Binder variants against a cyanobacterial DUF2808 protein

The target is a DUF2808 domain-containing protein from Cyanobacteriota, or possibly one domain of it. Its sequence is: MKKFLLNGLAALAMTSTLAVAAVPAAQATFTAATVSEAGILRGGQDHYFEVSVEGDSLQRVRVQCITFHELDGLEIFVGDKAVEPSVNYGFEEFTLTFAEPVPTDETIRIVMKNSRVRGTINAGIDVPYRVYGTYPNLGAEVPLGTAVIRTPGGGSR

The binder is a 63-residue minibinder that starts as: MKKDLTPDDLEFMIDGVRRIIAHIERELAETSDPERRAFLEKALRLFRRKLARLEARLRAALQ

Here is the predicted structure of the unmutated complex.
């Protein structure tokens, strides 16, 4: 009668996982540029929102405003740097065209100076801005989202 | 920050996403460049996922 002896300490656990193949978890998630932040400045006199540029560079940003929206000017930043894109004002909208496409991983900040609805600062309403972007390599607009600015109530100046 | 989109805002986004999907699909039918195709296919997957989420949000918002 013969007993089994256990020799089970020599385990061949060779994991042939390619480290290069494991890298792409972040690369497998393609993300389009989006509206990423929105708020007020100077006690509600200015509205701003930000676009996080992802996927590819952005050439243009079009912003659709609500009816009876007025503003006195724009301040535009890429990262921390003020830039002066071409501005085309249309009916209840404006379009920014950047001299150079804004690269990925940058943030575009759009400040709408002295923003008023029906002639009133801080009307106590939510003010939506509908935002589109143009990637030069797509040749078409992409909706980036809606920036909603909650205005303080009770102010008129 | 944290305000849900209205049904009108969701309809706006859905329309725009559908138009870009149709644009990408037309170009894919016409291009054979492998690098261009790989980019367009990645973008198409993104926008199809975005469309599905937007449509689900619109259905939830209308209930």
């Amino acid at each position: 009668m013969k007993k089994f002896l256990l020799n089970g300490l020599a385990a061949l656990a060779m994991t042939s996982t390619l480290a290069v193949a494991a890298v792409p978890a972040a690369q497998a998630t393609f993300t389009a540029a989006t509206v990423s932040e929105a708020g007020i400045l100077r006690g509600g006199q200015d509205h701003y929102f930000e676009v996080s540029v992802e996927g590819d560079s952005l050439q243009r940003v079009r912003v659709q405003c609500i009816t009876f929206h007025e503003l006195d000017g724009l301040e535009i930043f890429v990262g921390d740097k003020a830039v002066e894109p071409s501005v085309n004002y249309g009916f209840e909208e404006f379009t920014l065209t950047f001299a150079e496409p804004v690269p990925t991983d940058e943030t575009i900040r759009i400040v709408m100076k002295n923003s008023r609805v029906r002639g009133t600062i801080n009307a106590g309403i939510d003010v939506p801005y509908r935002v589109y972007g143009t990637y030069p390599n797509l040749g078409a607009e992409v909706p980036l989202g809606t920036a909603v600015i909650r205005t303080p109530g009770g102010g008129s100046r | 920050m944290k305000k849900d989109l209205t049904p009108d805002d969701l309809e706006f986004m859905i329309d725009g996403v559908r138009r870009i999907i149709a644009h990408i699909e037309r170009e894919l039918a016409e291009t054979s460049d492998p690098e261009r195709r790989a980019f367009l296919e990645k973008a198409l997957r993104l926008f199809r996922r975005k469309l599905a989420r937007l449509e689900a949000r619109l259905r939830a918002a209308l209930q």

The site on the target is made mainly of strands and loops. The binder's first helix lies against target R130, Y132 and the stretch from L138 to G145. Its second helix meets target N137, L138, V142 and the loop from F30 to A32. All structures and binding effects described here are computed, not measured. Each round edits the running best, which at first is the starting design.

How does R to V at position 36 alter the way the binder recognises the target?

Prediction: Recognition worsens. Binder R36, on the second helix, hydrogen-bonds to the backbone of target N137. A valine side chain cannot make that bond, but the variant cannot be placed reliably on the target, so the cause is uncertain. Arginine stays.

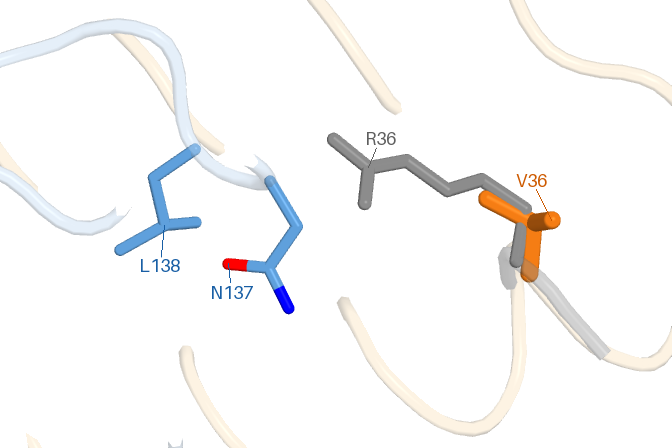
R to V at position 36, overlaid on the earlier pose near target N137 and L138, with the old side chain gray, the new one orange and target residues blue. Dashes in these pictures mark polar contacts in a single prediction; the discussion ignores those that don't recur across predictions.

Is complex formation favoured or disfavoured by F to D at position 47?

Prediction: Disfavoured. Binder F47 rests against target A32 and V142, spanning two parts of the site. With aspartate, no dependable arrangement of the complex emerges, plausibly because a small, charged group suits this nonpolar patch poorly. Phenylalanine stays.

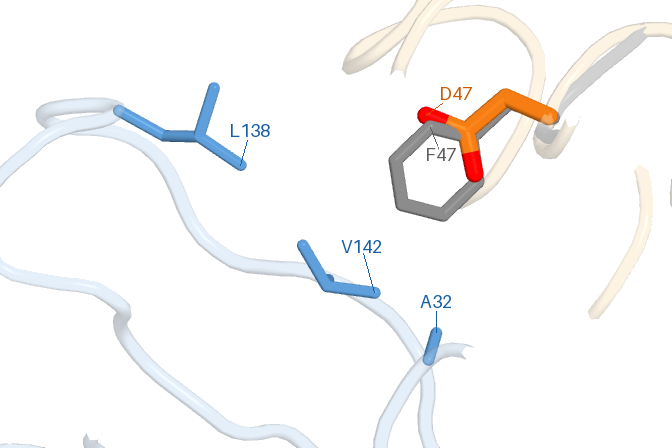
F to D at position 47, overlaid on the earlier pose near target A32, L138 and V142.

If K to Y at position 3 and F to Y at position 39 were the only differences from the running best, would binding remain the same?

Prediction: No, it would increase. Binder Y39 keeps the phenylalanine's contacts with target N137 and L138 and adds a hydrogen bond to target D56. In a binder loop, K3 has no lasting contact, and Y3 only grazes target V35. The binder also shifts, and its I20 meets target A140. The new bond may help, but neither edit is tested alone. Both carry forward.

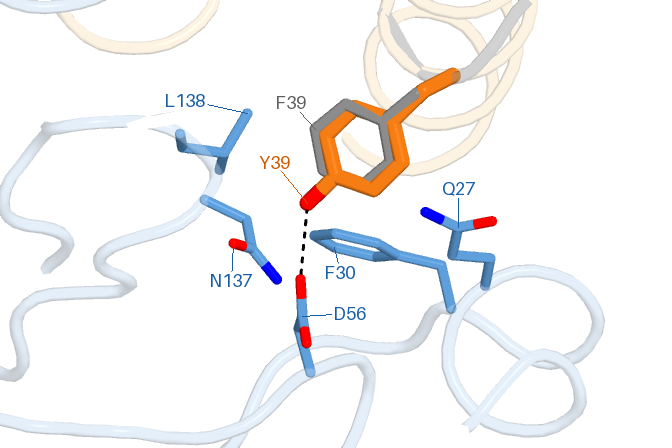
F to Y at position 39, with the old binder overlaid on the new pose, near target Q27, F30, D56, N137 and L138.

Suppose L to Y at position 46 were introduced. What would happen to binding?

Prediction: It would likely improve greatly. On the second helix, binder L46 touches only target F30, whereas Y46 lies along F30, T31 and A32 and hydrogen-bonds to the A32 backbone. Fuller coverage of this loop appears to outweigh the loss of contact between binder I20 and target A140. The edit is kept.

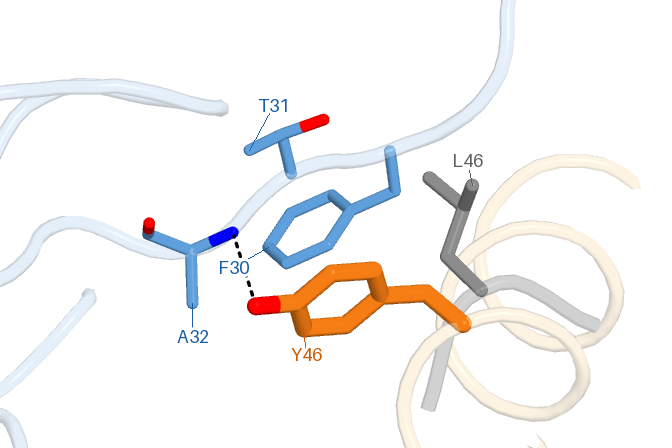
L to Y at position 46, beside target F30, T31 and A32.

Does I to V at position 20 disrupt the binder's association with the target?

Prediction: No, association is promoted. Either side chain reaches from the first helix to target V142. With valine, binder H23 gains a hydrogen bond to the target's G139 backbone, and binder Y39 meets target F30. The smaller residue may let its neighbours settle closer. V20 joins the running best.

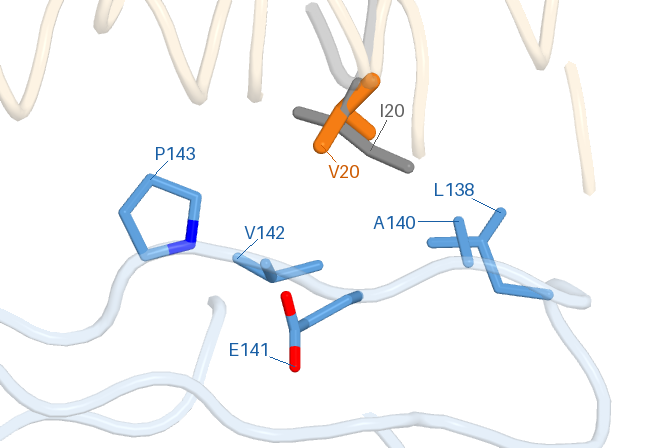
I to V at position 20, facing target L138 and A140 through P143.

Is binding worse or better with K to A at position 42?

Prediction: Neither; it is about the same. Binder K42, on the second helix, touches target A28. Alanine touches both A28 and T29, and binder R45 gains a hydrogen bond to the A28 backbone. Lysine's length and charge seem dispensable, but removing them brings no clear gain, so K42 stays.

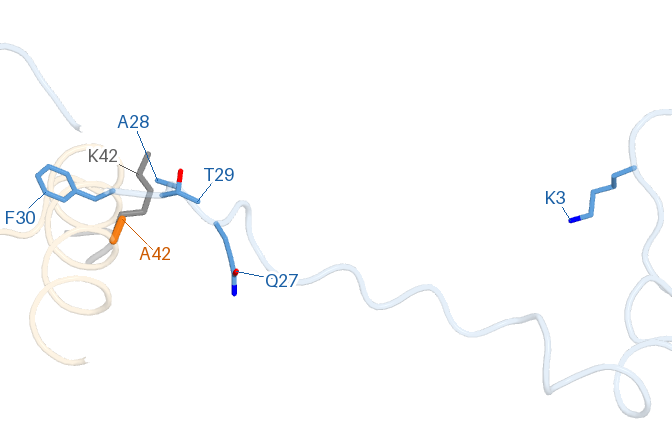
K to A at position 42, near target K3 and Q27 through F30.

How does Y to F at position 46 affect recognition of the target?

Prediction: Recognition worsens sharply. Both rings contact target F30, T31 and A32, and binder F47 even gains contact with target L138, so packing does not explain the drop. The missing hydroxyl is the likely cause, although its bond to the A32 backbone appears in only some models containing Y46. Tyrosine stays.

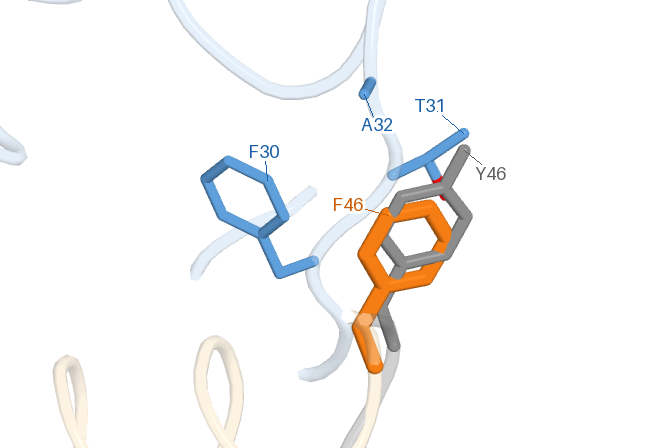
Y to F at position 46, beside target F30, T31 and A32.

Does Y to L at position 46 favour or disfavour complex formation?

Prediction: Formation is strongly disfavoured. Leucine keeps contact with target F30 and A32 but loses T31, and the binder shifts. Binder Y39 and A43 part from target F30, and binder H23 loses its bond to target G139. Tyrosine, which stays, seems to help seat the wider interface.

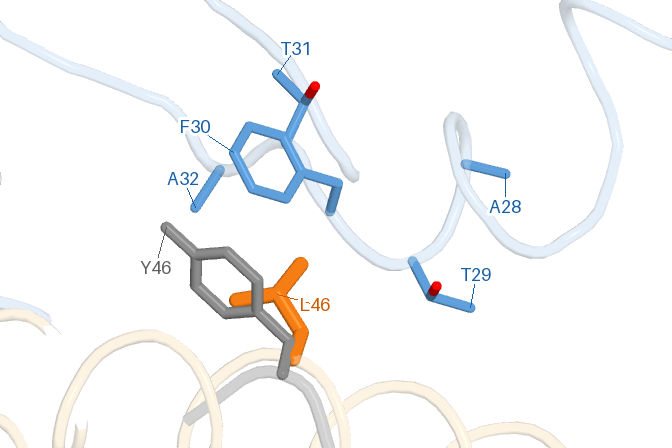
Y to L at position 46, along target A28 through A32.

If E to L at position 35 were the only edit, would binding remain the same?

Prediction: Yes, roughly. Neither residue at this second-helix position keeps a stable contact with the target, which may be why the lost charge matters little. A new contact between binder M1 and target R150 brings no evident benefit. E35 stays.

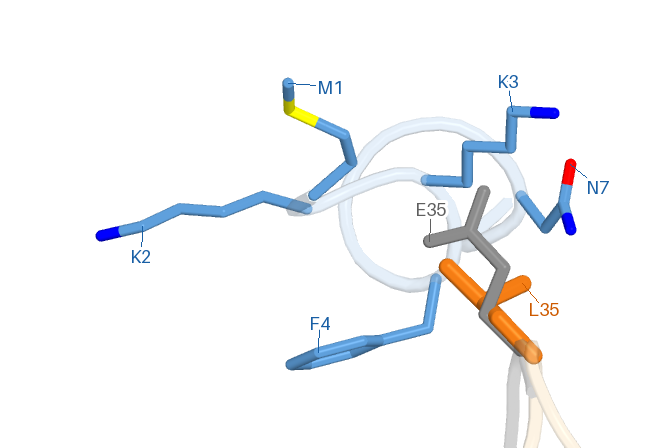
E to L at position 35, with target M1 through F4 and N7.

Suppose the binder carried A to Q at position 38. How would its binding respond?

Prediction: Probably with little change at all. Alanine at this second-helix position does not steadily engage the target, and the longer, polar glutamine finds no partner either. The running best is unchanged.

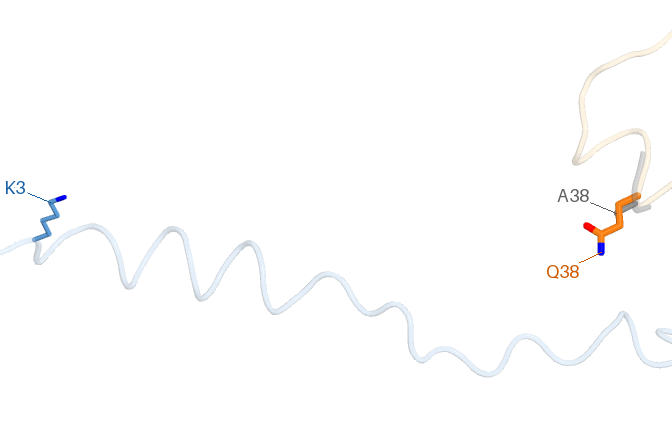
A to Q at position 38, with target K3.

Does V to R at position 20 disrupt association with the target?

Prediction: Yes, severely. Binder V20 sits against target V142, while the arginine variant has no trustworthy placement. A long, charged side chain probably cannot be accommodated in this close, nonpolar contact. Valine stays.

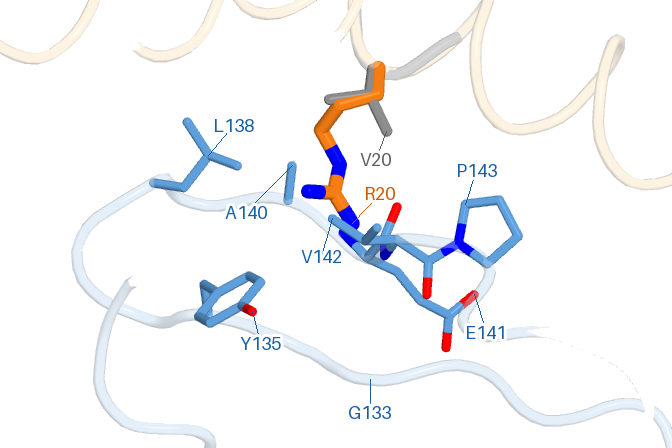
V to R at position 20, overlaid on the earlier pose near target G133, Y135, L138 and A140 through P143.

Is binding worse or better with G to M at position 16?

Prediction: Much worse. Binder G16, on the first helix, just brushes target P143. Methionine presses against target Y132 and P143, but binder M13 loses contact with target G145. The added bulk may prop the helix away from the strands. Glycine stays.

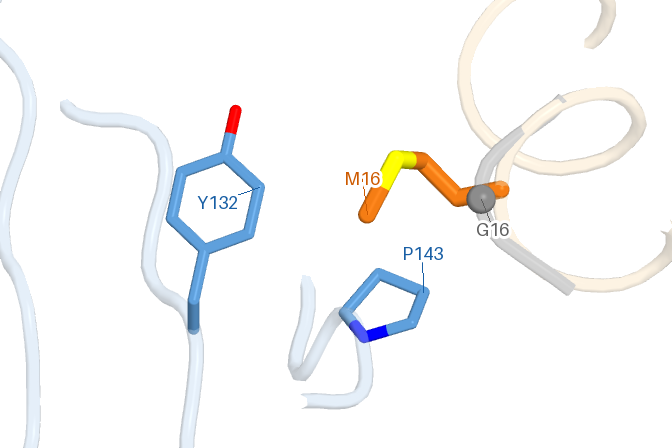
G to M at position 16, facing target Y132 and P143.

How does K to R at position 42 alter recognition?

Prediction: Recognition is essentially unchanged. Both long, positive side chains lean on target A28. Together with the alanine result, this suggests a tolerant position. K42 stays.

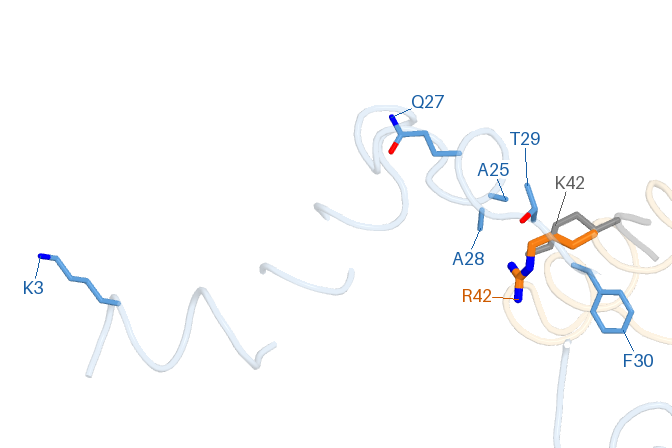
K to R at position 42, near target K3, A25 and Q27 through F30.

Is complex formation favoured or disfavoured by H to N at position 23?

Prediction: Disfavoured. From the first helix, binder H23 hydrogen-bonds to the backbone of target L138 and G139 and rests against G139 and A140. Asparagine only skims A140. Though also polar, it is probably too short to make the same bonds. Histidine stays.

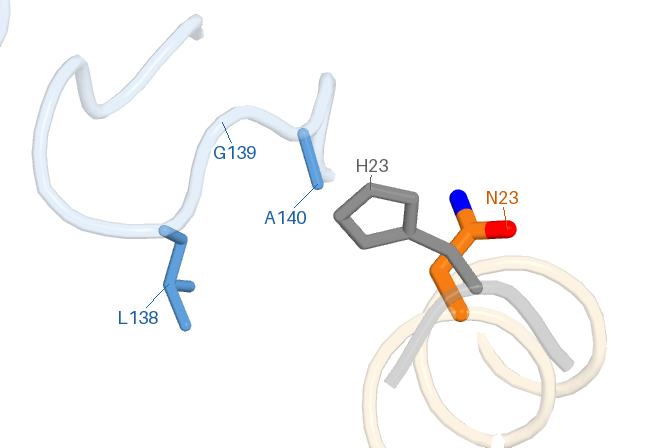
H to N at position 23, beside target L138, G139 and A140.

If V to F at position 20 were the only difference, would binding hold steady?

Prediction: No, it would fall steeply. Valine contacts only target V142, while phenylalanine also reaches L138, A140 and E141. However, binder H23 loses its bond to target G139, and binder I24 loses contact with target L138. The ring likely crowds out its neighbours, consistent with valine also outranking the larger isoleucine and arginine. V20 stays.

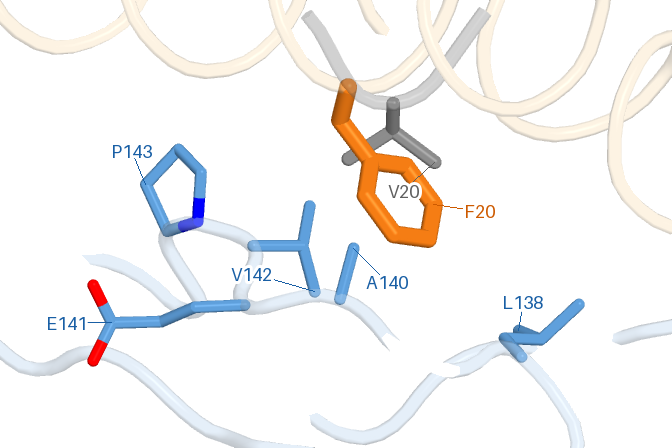
V to F at position 20, facing target L138 and A140 through P143.

Suppose R to E at position 36 were introduced. What would become of binding?

Prediction: It would probably change very little. The hydrogen bond to the backbone of target N137 disappears, and glutamate makes only a glancing contact with target M1. That bond thus seems inessential here. The contacts do not explain why valine fares worse, though it is tested in a different running best. R36 stays.

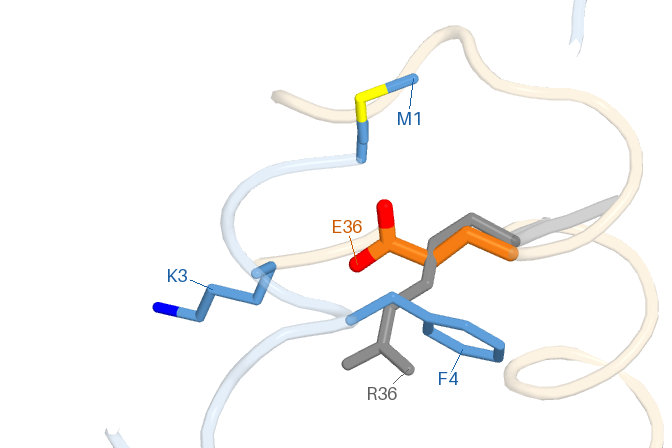
R to E at position 36, with the old binder overlaid on the new pose, near target M1, K3 and F4.

Does D to H at position 9 disrupt the binder's association with the target?

Prediction: No, association is promoted. Binder D9, on the first helix, forms a salt bridge with target R130. Histidine instead lies against target G145 and hydrogen-bonds to T146. Binder Y3 also gains contact with target P128 and T146, while binder Y39 loses target F30. Broader contact with the strands may more than repay the lost salt bridge. The edit is kept.

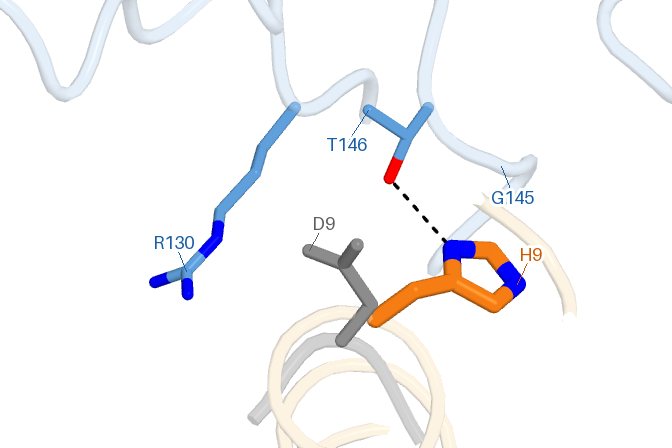
D to H at position 9, near target R130, G145 and T146.

The best design overall carries Y3, H9, V20, Y39 and Y46. Its interface is modelled with confidence, and it is predicted to bind far better than the start. Its sequence is: MKYDLTPDHLEFMIDGVRRVIAHIERELAETSDPERRAYLEKALRYFRRKLARLEARLRAALQ

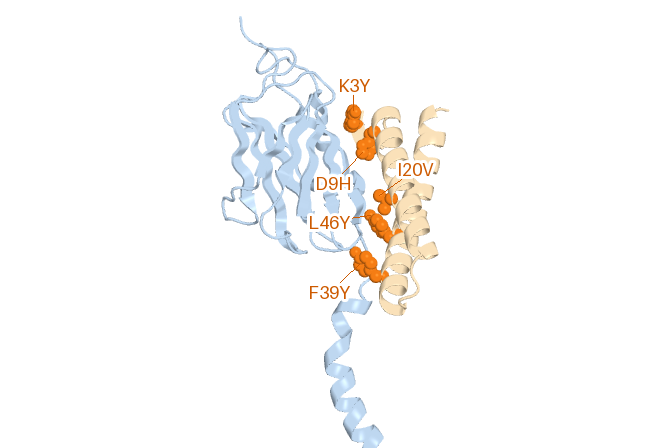
The final complex, with the target pale blue, the binder pale orange and side chains that differ from the start as orange spheres.

On the binder's second helix, the predictions favour tyrosine at 46, with both ring and hydroxyl, against the target's F30 to A32 loop, and nonpolar phenylalanine at 47 spanning that loop and target V142. Tyrosine at 39 reaches target D56 and tyrosine at 3 rests on the strands, though these two are supported only as a pair.

On the first helix, they favour small residues where the fit seems tight: glycine at 16 and valine at 20. Histidines at 9 and 23 combine packing with hydrogen bonds. Binder F12, M13 and I24 add nonpolar contacts but are not varied.

Binder positions 35, 38 and 42 tolerate the edits tried, and position 36 accepts arginine or glutamate. The predictions argue against bulk at 16 or 20, aspartate at 47, asparagine at 23, valine at 36, and phenylalanine or leucine at 46.